Substitutions in a nanobody against a Cystobacterineae kinase

The target is a serine/threonine protein kinase from Cystobacterineae, possibly a single domain of it: MLPMNATRLPSLVLISCLGFGCTASGVSIRPDGGPGPQPCSEKALEAMKILQLRPGDSSSAEIDANQSHQQGITVNDGPVESYLTEDLGPLSPVTRLYGQIWTGGPNVVIRYYEARPPDGETIPICAVARLGRGGLLKKPGPRPGSAVLEFSRTGIYIVDSFR

The starting binder is a 121-residue nanobody: QVQLQESGGGLEQPGGSLRLSCATSGVILNKYIVGWYRQAPGKQRELVATFVFGDKTIYADFVEGRFTISRDNAKNTVYLQMNGLRPEDTAVYYCHALQFYGSGADSDSYWGQGTQVTVSS

This is the structural model for those sequences.
């Protein structure tokens, strides 16, 4: 059923900041500069159910292929392409993970929305980068909207929403 | 145009076996998530077993090693070998094909008409 609204706009809703501040992605920004809560898409929840990817399932990834196996890497706000180094359920190593980086909070936040297995089509997912229970610890980057991470690798965790 | 046709259902005794077949057309088995679901009366449809990327397979926990999914790419057919049948396996079994596209934003989903499996008590 088509969404009903007075302007007959396309189903795609323009997401604007409703409180603290927004990014171009439409995700609200917390007072500490990190991204606010965001639901997983229905297609991601469907795909993860079929693949038996449950919240808390974990693996590891290289954050940026051009900065692999390094002691320090620079990351920037915006799109990121990472790759798995271990299995994550049926997703094998070198599966590409596509996501978004936020550097403005106390830690770097990376949210992943899509996975592309080496022998399959791109599928929707919901996962986060994390080292231990914290986010990715950072040092100031060379410019606004950037950060330096000590490690090129991160843990990857399946989630059912971005908190 | 995708078509899925199940066969091989029937009546069995507890402990018995059945082999279900899903003849496919318009499906590239390596690119589609293709497998088996079941639906008992009054229950939600549930995954039984499916192929995912390449040769990877997923089984529901209730299968407990009793069922095996396989395929014959030359015949474009996916099979479900069902051993150790129990009365609670009684259901309509459906073949399902799913493909994500558009960077995962979209999907196509196709169902067969189903084949009845009945396990007597």
């Amino acid at each position: 059923m088509l969404p009903m609204n007075a302007t007959r706009l396309p189903s795609l809703v323009l997401i604007s900041c409703l409180g603290f501040g927004c990014t171009a992605s439409g995700v609200s920004i917390r007072p500490d500069g990190g991204p606010g809560p965001q639901p997983c898409s229905e297609k991601a929840l469907e795909a993860m159910k079929i693949l038996q990817l449950r919240p808390g399932d974990s693996s590891s990834a290289e954050i940026d292929a051009n900065q692999s196996h390094q002691q320090g890497i620079t990351v920037n706000d915006g799109p990121v392409e990472s790759y798995l180094t271990e299995d994550l359920g049926p997703l094998s190593p070198v599966t590409r993970l596509y996501g978004q980086i936020w550097t403005g909070g106390p830690n770097v936040v990376i949210r992943y929305y899509e996975a592309r297995p080496p022998d399959g089509e791109t599928i929707p997912i919901c996962a986060v980068a994390r080292l231990g229970r914290g986010g990715l610890l950072k040092k100031p980057g060379p410019r606004p909207g950037s950060a330096v991470l000590e490690f090129s690798r991160t843990g990857i965790y399946i989630v059912d929403s971005f908190r | 145009q995708v078509q899925l046709q199940e066969s091989g259902g029937g009546l069995e005794q507890p402990g018995g076996s059945l082999r279900l077949s899903c003849a496919t057309s318009g499906v590239i088995l390596n690119k589609y998530i293709v497998g088996w679901y079941r639906q008992a009366p009054g229950k939600q449809r549930e995954l039984v077993a499916t192929f995912v990327f390449g040769d990877k397979t997923i089984y529901a926990d209730f299968v407990e090693g009793r069922f095996t999914i396989s395929r014959d790419n030359a015949k474009n057919t996916v099979y479900l070998q069902m051993n150790g049948l129990r009365p609670e396996d009684t259901a309509v079994y459906y073949c399902h094909a799913l493909q994500f596209y558009g960077s995962g934003a979209d999907s196509d989903s196709y169902w067969g008409q189903g084949t009845q499996v009945t396990v007597s008590s």

Both chains are numbered sequentially, without an antibody numbering scheme. Nothing here has been made or tested; all structures and binding effects are computed.

The binder's CDR2 lies against target Leu51, Gln52 and the loops bearing Pro90 and Pro117. Its CDR3 meets the target helix at Lys43 and Ala47, along with nearby Ile123 and Pro124. Each design modifies the parent sequence, meaning the best so far.

Design 1 combines L98I, F100Y and S103R. Leu98 grazes target Glu46 and Ile50, Phe100 rests on Lys43, Ala47, Ile123 and Pro124, and Ser103 brushes Glu114 and Thr122. Predicted affinity improves, and all three are carried forward. Tyr100 hydrogen-bonds to target Glu46, Arg103 meets Glu114, and Ile98 remains peripheral. Polar partners plausibly suit these glutamates, though no substitution can be credited alone.

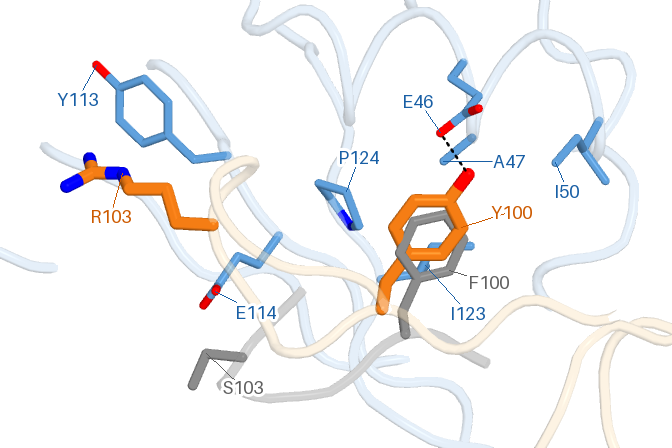
F100Y and S103R near target Glu46 and Glu114, with old side chains gray, new ones orange and target residues blue. In every panel, a dashed line is a polar contact in that particular model; the text goes by what most predictions agree on, which may be fewer bonds.

Design 2 makes I58M, I98A and G102D. Ile58 sits on target Leu51, Gln52 and Pro90, while Ile98 grazes Glu46 and Ile50, and Gly102 grazes Thr122. The mutant should bind far less avidly than the parent. No reliable pose emerges, leaving the cause open.

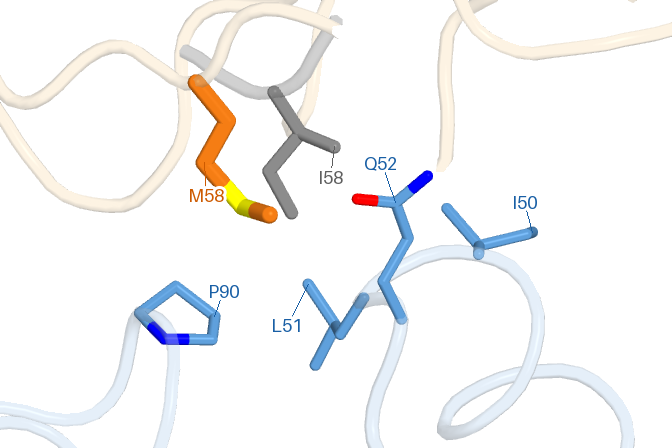
I58M beside target Leu51, Gln52 and Pro90.

Design 3 carries V52E, R103F and A105D. Val52 contacts target Leu51, Arg103 contacts Glu114, and Ala105 skims Lys43. The result is predicted to be a much poorer binder. Its placement is uncertain, but a carboxylate against leucine could be costly.

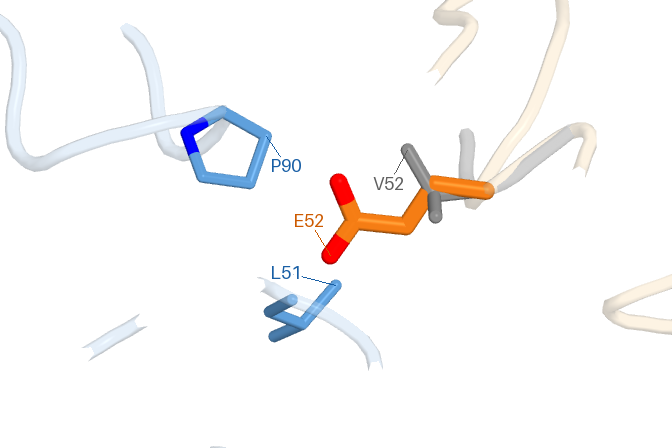
V52E, overlaid on the parent's pose, near target Leu51 and Pro90.

Design 4 makes only V52T, again replacing the valine on target Leu51. Binding is expected to rise, and this becomes the parent sequence. Thr52 touches both Leu51 and Pro90. Elsewhere, Ile98 settles onto target Ile50 and Tyr100 hydrogen-bonds to the Ala47 backbone. Threonine keeps valine's branched shape, so the gain may come from subtle reseating.

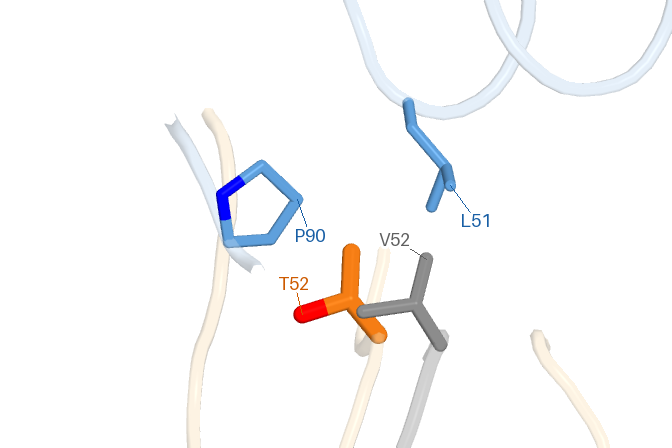
V52T beside target Leu51 and Pro90.

Design 5 introduces F53V, R103N and S107L. Phe53 lies among target Leu51, Pro90, Leu91, Pro117 and Ile123, Arg103 now forms a salt bridge with Glu114, and Ser107 hydrogen-bonds to Lys43. Computed affinity is severely compromised, with no dependable pose. Losing the ring, the charge or the hydroxyl could each contribute.

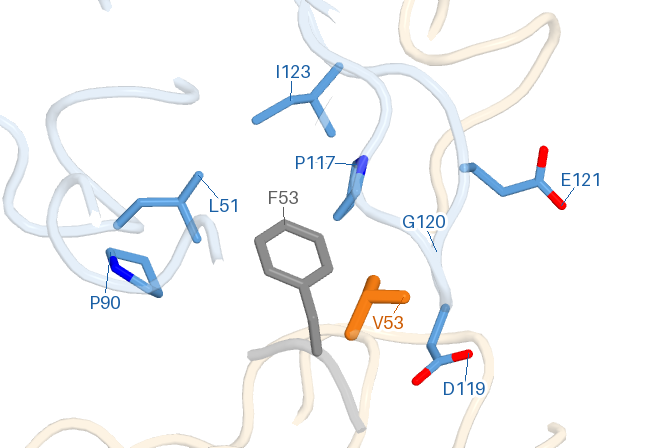
F53V, overlaid on the parent's pose, near target Leu51, Pro90 and Pro117.

Design 6 is K56R, at a lysine resting on target Pro90. The mutant should bind about as well as the parent, which is retained. Arg56 hydrogen-bonds to the Pro90 backbone and pairs with target Asp119. The cost of desolvating these exposed groups may offset the added bonds.

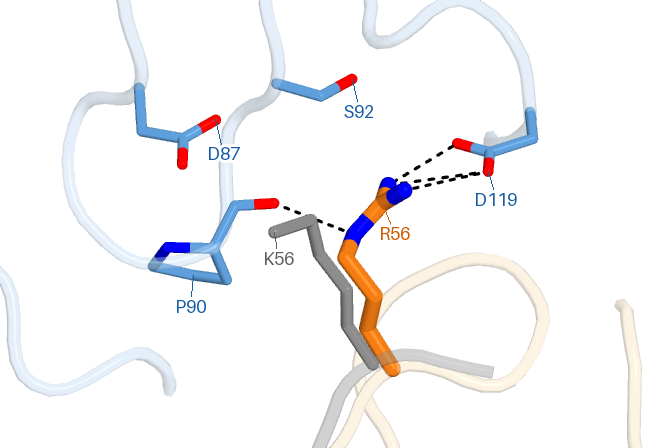
K56R near target Asp87, Pro90 and Asp119.

Design 7 reverts CDR3 with I98L, Y100F and R103S. Ile98 contacts target Ile50, Tyr100 bonds to Glu46 and the Ala47 backbone, and Arg103 pairs with Glu114. The reversion is predicted to leave a far poorer binder. Leu98 and Phe100 still make nonpolar contacts, but the hydrogen bonds and salt bridge vanish, which likely explains much of the loss.

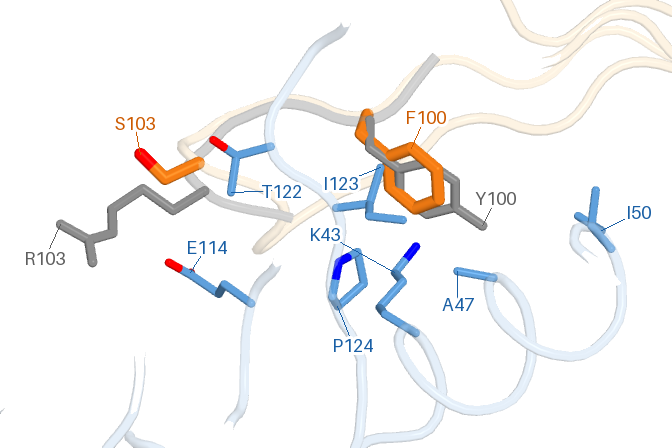
Y100F and R103S near target Ala47, Glu114 and Ile123.

Design 8 makes R103D, D106E and S107D. Arg103 pairs with target Glu114, Asp106 skims Lys43, and Ser107 bonds to that lysine. Binding is expected to fall sharply. The pose is unresolved, though Asp103 might be repelled by Glu114.

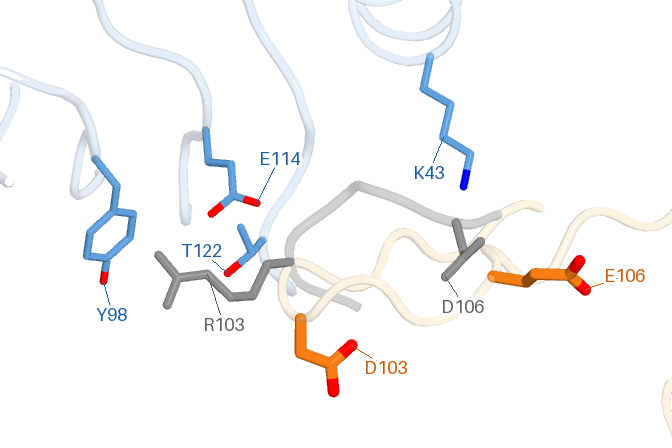
R103D and D106E near target Lys43 and Glu114.

Design 9 combines F53R, I58F and G104D. Phe53 and Ile58 both cover target Leu51 and Pro90, while Gly104 lightly meets Lys43 and Thr122 through Pro124. Predicted affinity drops steeply, and no trustworthy pose results. Charge and added bulk on a largely nonpolar patch are possible causes.

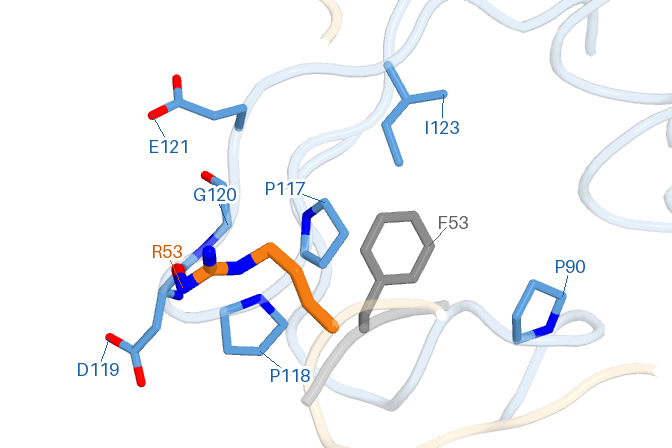
F53R near target Pro90, Pro117 and Asp119.

Design 10 carries Y100T, R103Y and D106S. Tyr100 spans target Glu46, Ala47, Ile123 and Pro124, Arg103 engages Glu114, and Asp106 grazes Lys43. The mutant should bind much less avidly. It cannot be placed reliably, but threonine is probably too short for tyrosine's span, and Tyr103 offers no positive charge.

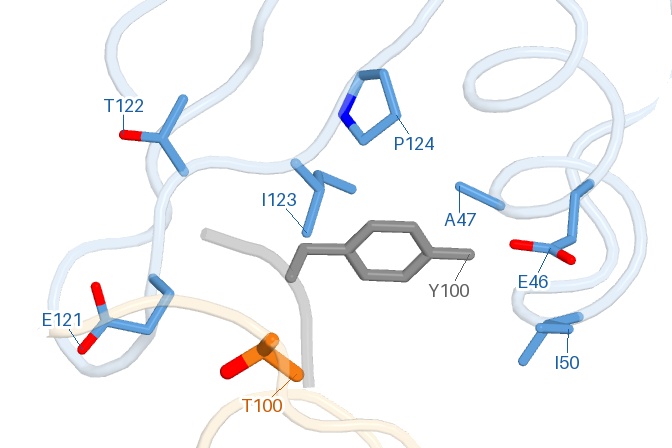
Y100T, overlaid on the parent's pose, near target Glu46, Ala47 and Ile123.

Design 11 makes F53L, I98N and S107L. Phe53 occupies the target patch between Leu51 and Pro117, Ile98 leans on Ile50, and Ser107 bonds to Lys43. A far weaker binder is predicted, with no settled pose. Asparagine may suit Ile50 poorly, and Leu107 has no side-chain hydrogen bond to offer.

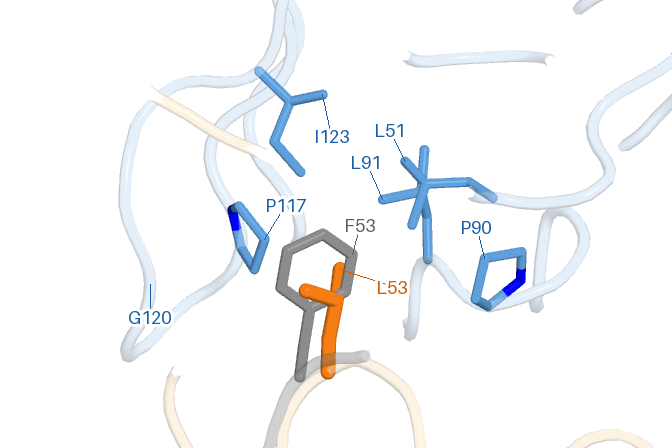
F53L near target Leu51, Leu91 and Pro117.

Design 12 isolates I98L, at the contact with target Ile50. Binding is expected to fall, and Ile98 stays. Leu98 still meets Ile50, and binder Lys56 gains target Ser92, but Tyr100 loses its hydrogen bonds to Glu46 and Ala47. Isoleucine's branching may help position the neighboring tyrosine.

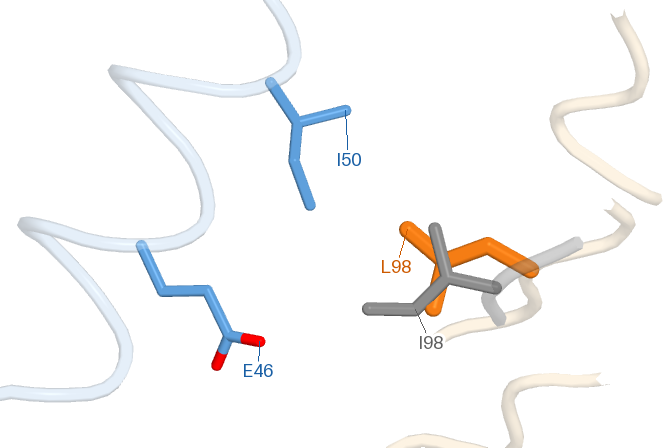
I98L beside target Glu46 and Ile50.

Design 13 introduces F53D, G104K and S107L. Phe53 covers target Leu51 and its nonpolar neighbors, Gly104 lies near Lys43, and Ser107 bonds to it. Modelled affinity is badly compromised. No pose is credible, though aspartate among hydrophobic residues and lysine beside lysine both seem unfavorable.

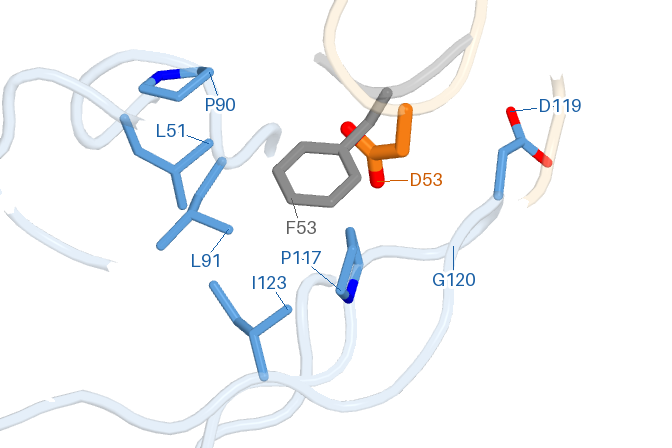
F53D, overlaid on the parent's pose, near target Leu51, Pro117 and Asp119.

Design 14 combines F53Y, K56R and I58T. All three old residues touch target Pro90, with Phe53 and Ile58 also on Leu51. The mutant should bind more avidly, and it becomes the parent sequence. Tyr53 shifts to target Pro117, Gly120 and Glu121, Arg56 pairs with Asp87 and rests on Pro90 and Ser92, and Thr58 keeps Gln52 and Pro90. Binder Ile33 now meets target Leu51, binder Leu47 meets Ile50, and binder Thr50 hydrogen-bonds to the Ile50 backbone. Since K56R alone was neutral, the gain probably needs one or both of its companions, perhaps through closer seating on the helix.

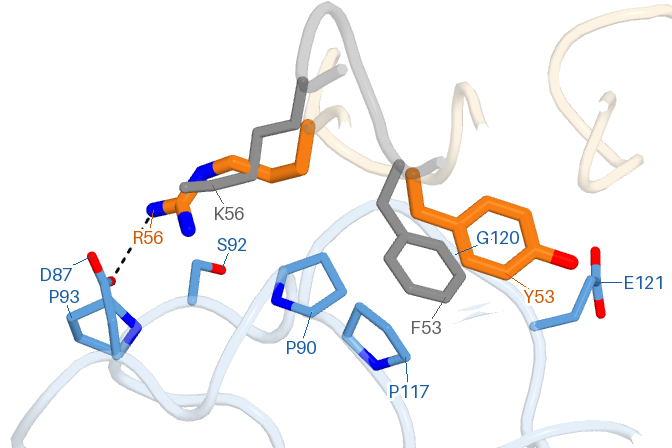
F53Y and K56R near target Asp87, Pro90, Pro117 and Glu121.

Design 15 makes R56N, T58V and Y59Q. Arg56 pairs with target Asp87, Thr58 touches Gln52 and Pro90, and Tyr59 forms a backbone hydrogen bond to Gln52. A much poorer binder is predicted. Val58 adds Leu51, but Asn56 and Gln59 make only glancing contact, and binder Ile33, Leu47 and Thr50 lose their hold on the helix. The closer seating seems to be undone.

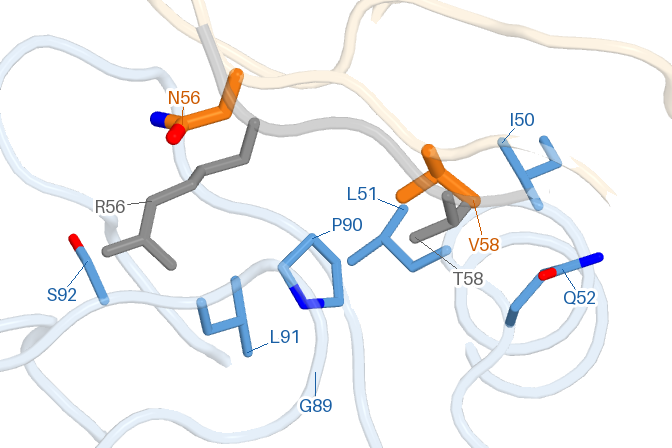
T58V and R56N near target Leu51, Gln52 and Pro90.

Design 16 carries I33V, Y53W and R56K. Ile33 contacts target Leu51, Tyr53 lies along the Pro117 loop, and Arg56 engages Asp87, Pro90 and Ser92. Binding is expected to fall substantially. Val33 keeps Leu51, Lys56 keeps the salt bridge, and Trp53 spreads onto Leu51, Asp119 and Ile123. However, binder Thr50 loses its hydrogen bond and Thr52 its packing, suggesting that the larger ring may displace CDR2.

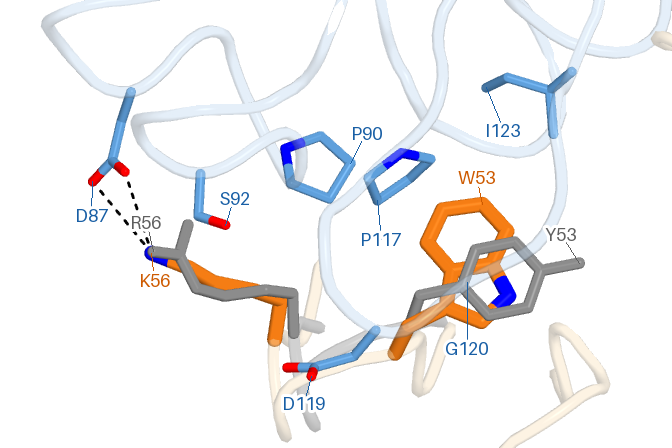
Y53W and R56K near target Asp87, Pro90 and Pro117.

Design 17 introduces Y53F, Y100F and G104S. Tyr53 meets target Pro117, Gly120 and Glu121, Tyr100 bonds to Glu46, and Gly104 skims Lys43, Thr122 and Pro124. Predicted affinity is reduced. Both phenylalanines pack broadly, Ser104 grazes Lys43, and binder Gly102 and Arg103 gain backbone hydrogen bonds to target Thr122 and Glu114. These apparently cannot offset losing the bonds from Tyr100 to Glu46 and from Thr50 to Ile50.

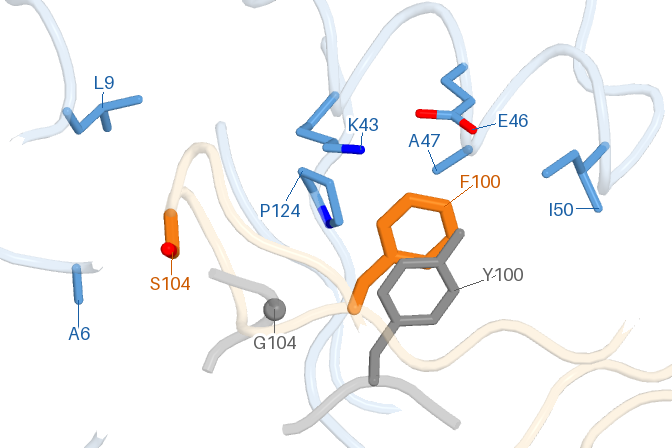
Y100F and G104S near target Lys43, Glu46 and Ala47.

Design 14 is the best overall, with a confidently modelled interface and far better predicted binding than the start. It carries V52T, F53Y, K56R, I58T, L98I, F100Y and S103R: QVQLQESGGGLEQPGGSLRLSCATSGVILNKYIVGWYRQAPGKQRELVATFTYGDRTTYADFVEGRFTISRDNAKNTVYLQMNGLRPEDTAVYYCHAIQYYGRGADSDSYWGQGTQVTVSS

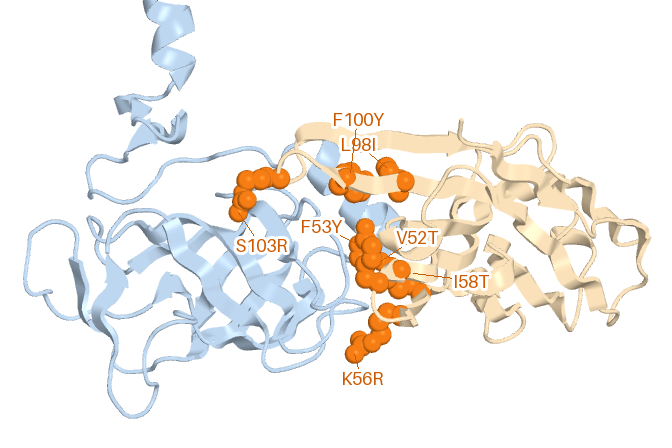
The final complex, with the target pale blue, the binder pale orange and substituted side chains as orange spheres.

The predictions favor a binder that covers target Ile50, Leu51 and Pro90 with compact side chains and surrounds them with polar contacts. Threonine at binder position 52 and isoleucine at 98 have the clearest support, each from a single substitution. Evidence from combinations favors Tyr53 along the Pro117 loop, Thr58 on Gln52 and Pro90, and Tyr100 reaching Glu46 while packing on Ala47, Ile123 and Pro124.

The best model also matches charges, pairing binder Arg56, Asp61 and Arg103 with target Asp87, Arg54 and Glu114, respectively. It keeps hydrogen bonds from binder Thr50, Tyr59 and Ser107 to the target's Ile50 backbone, Gln52 and Lys43.

The predictions disfavor leucine at 98 and, less certainly because the changes came in groups, charge at 52 or 53, aliphatic residues or tryptophan at 53, and loss of Tyr100, Arg103 or Ser107. Added contacts alone do not ensure better predicted binding, particularly when they come at the expense of hydrogen bonds to the target helix.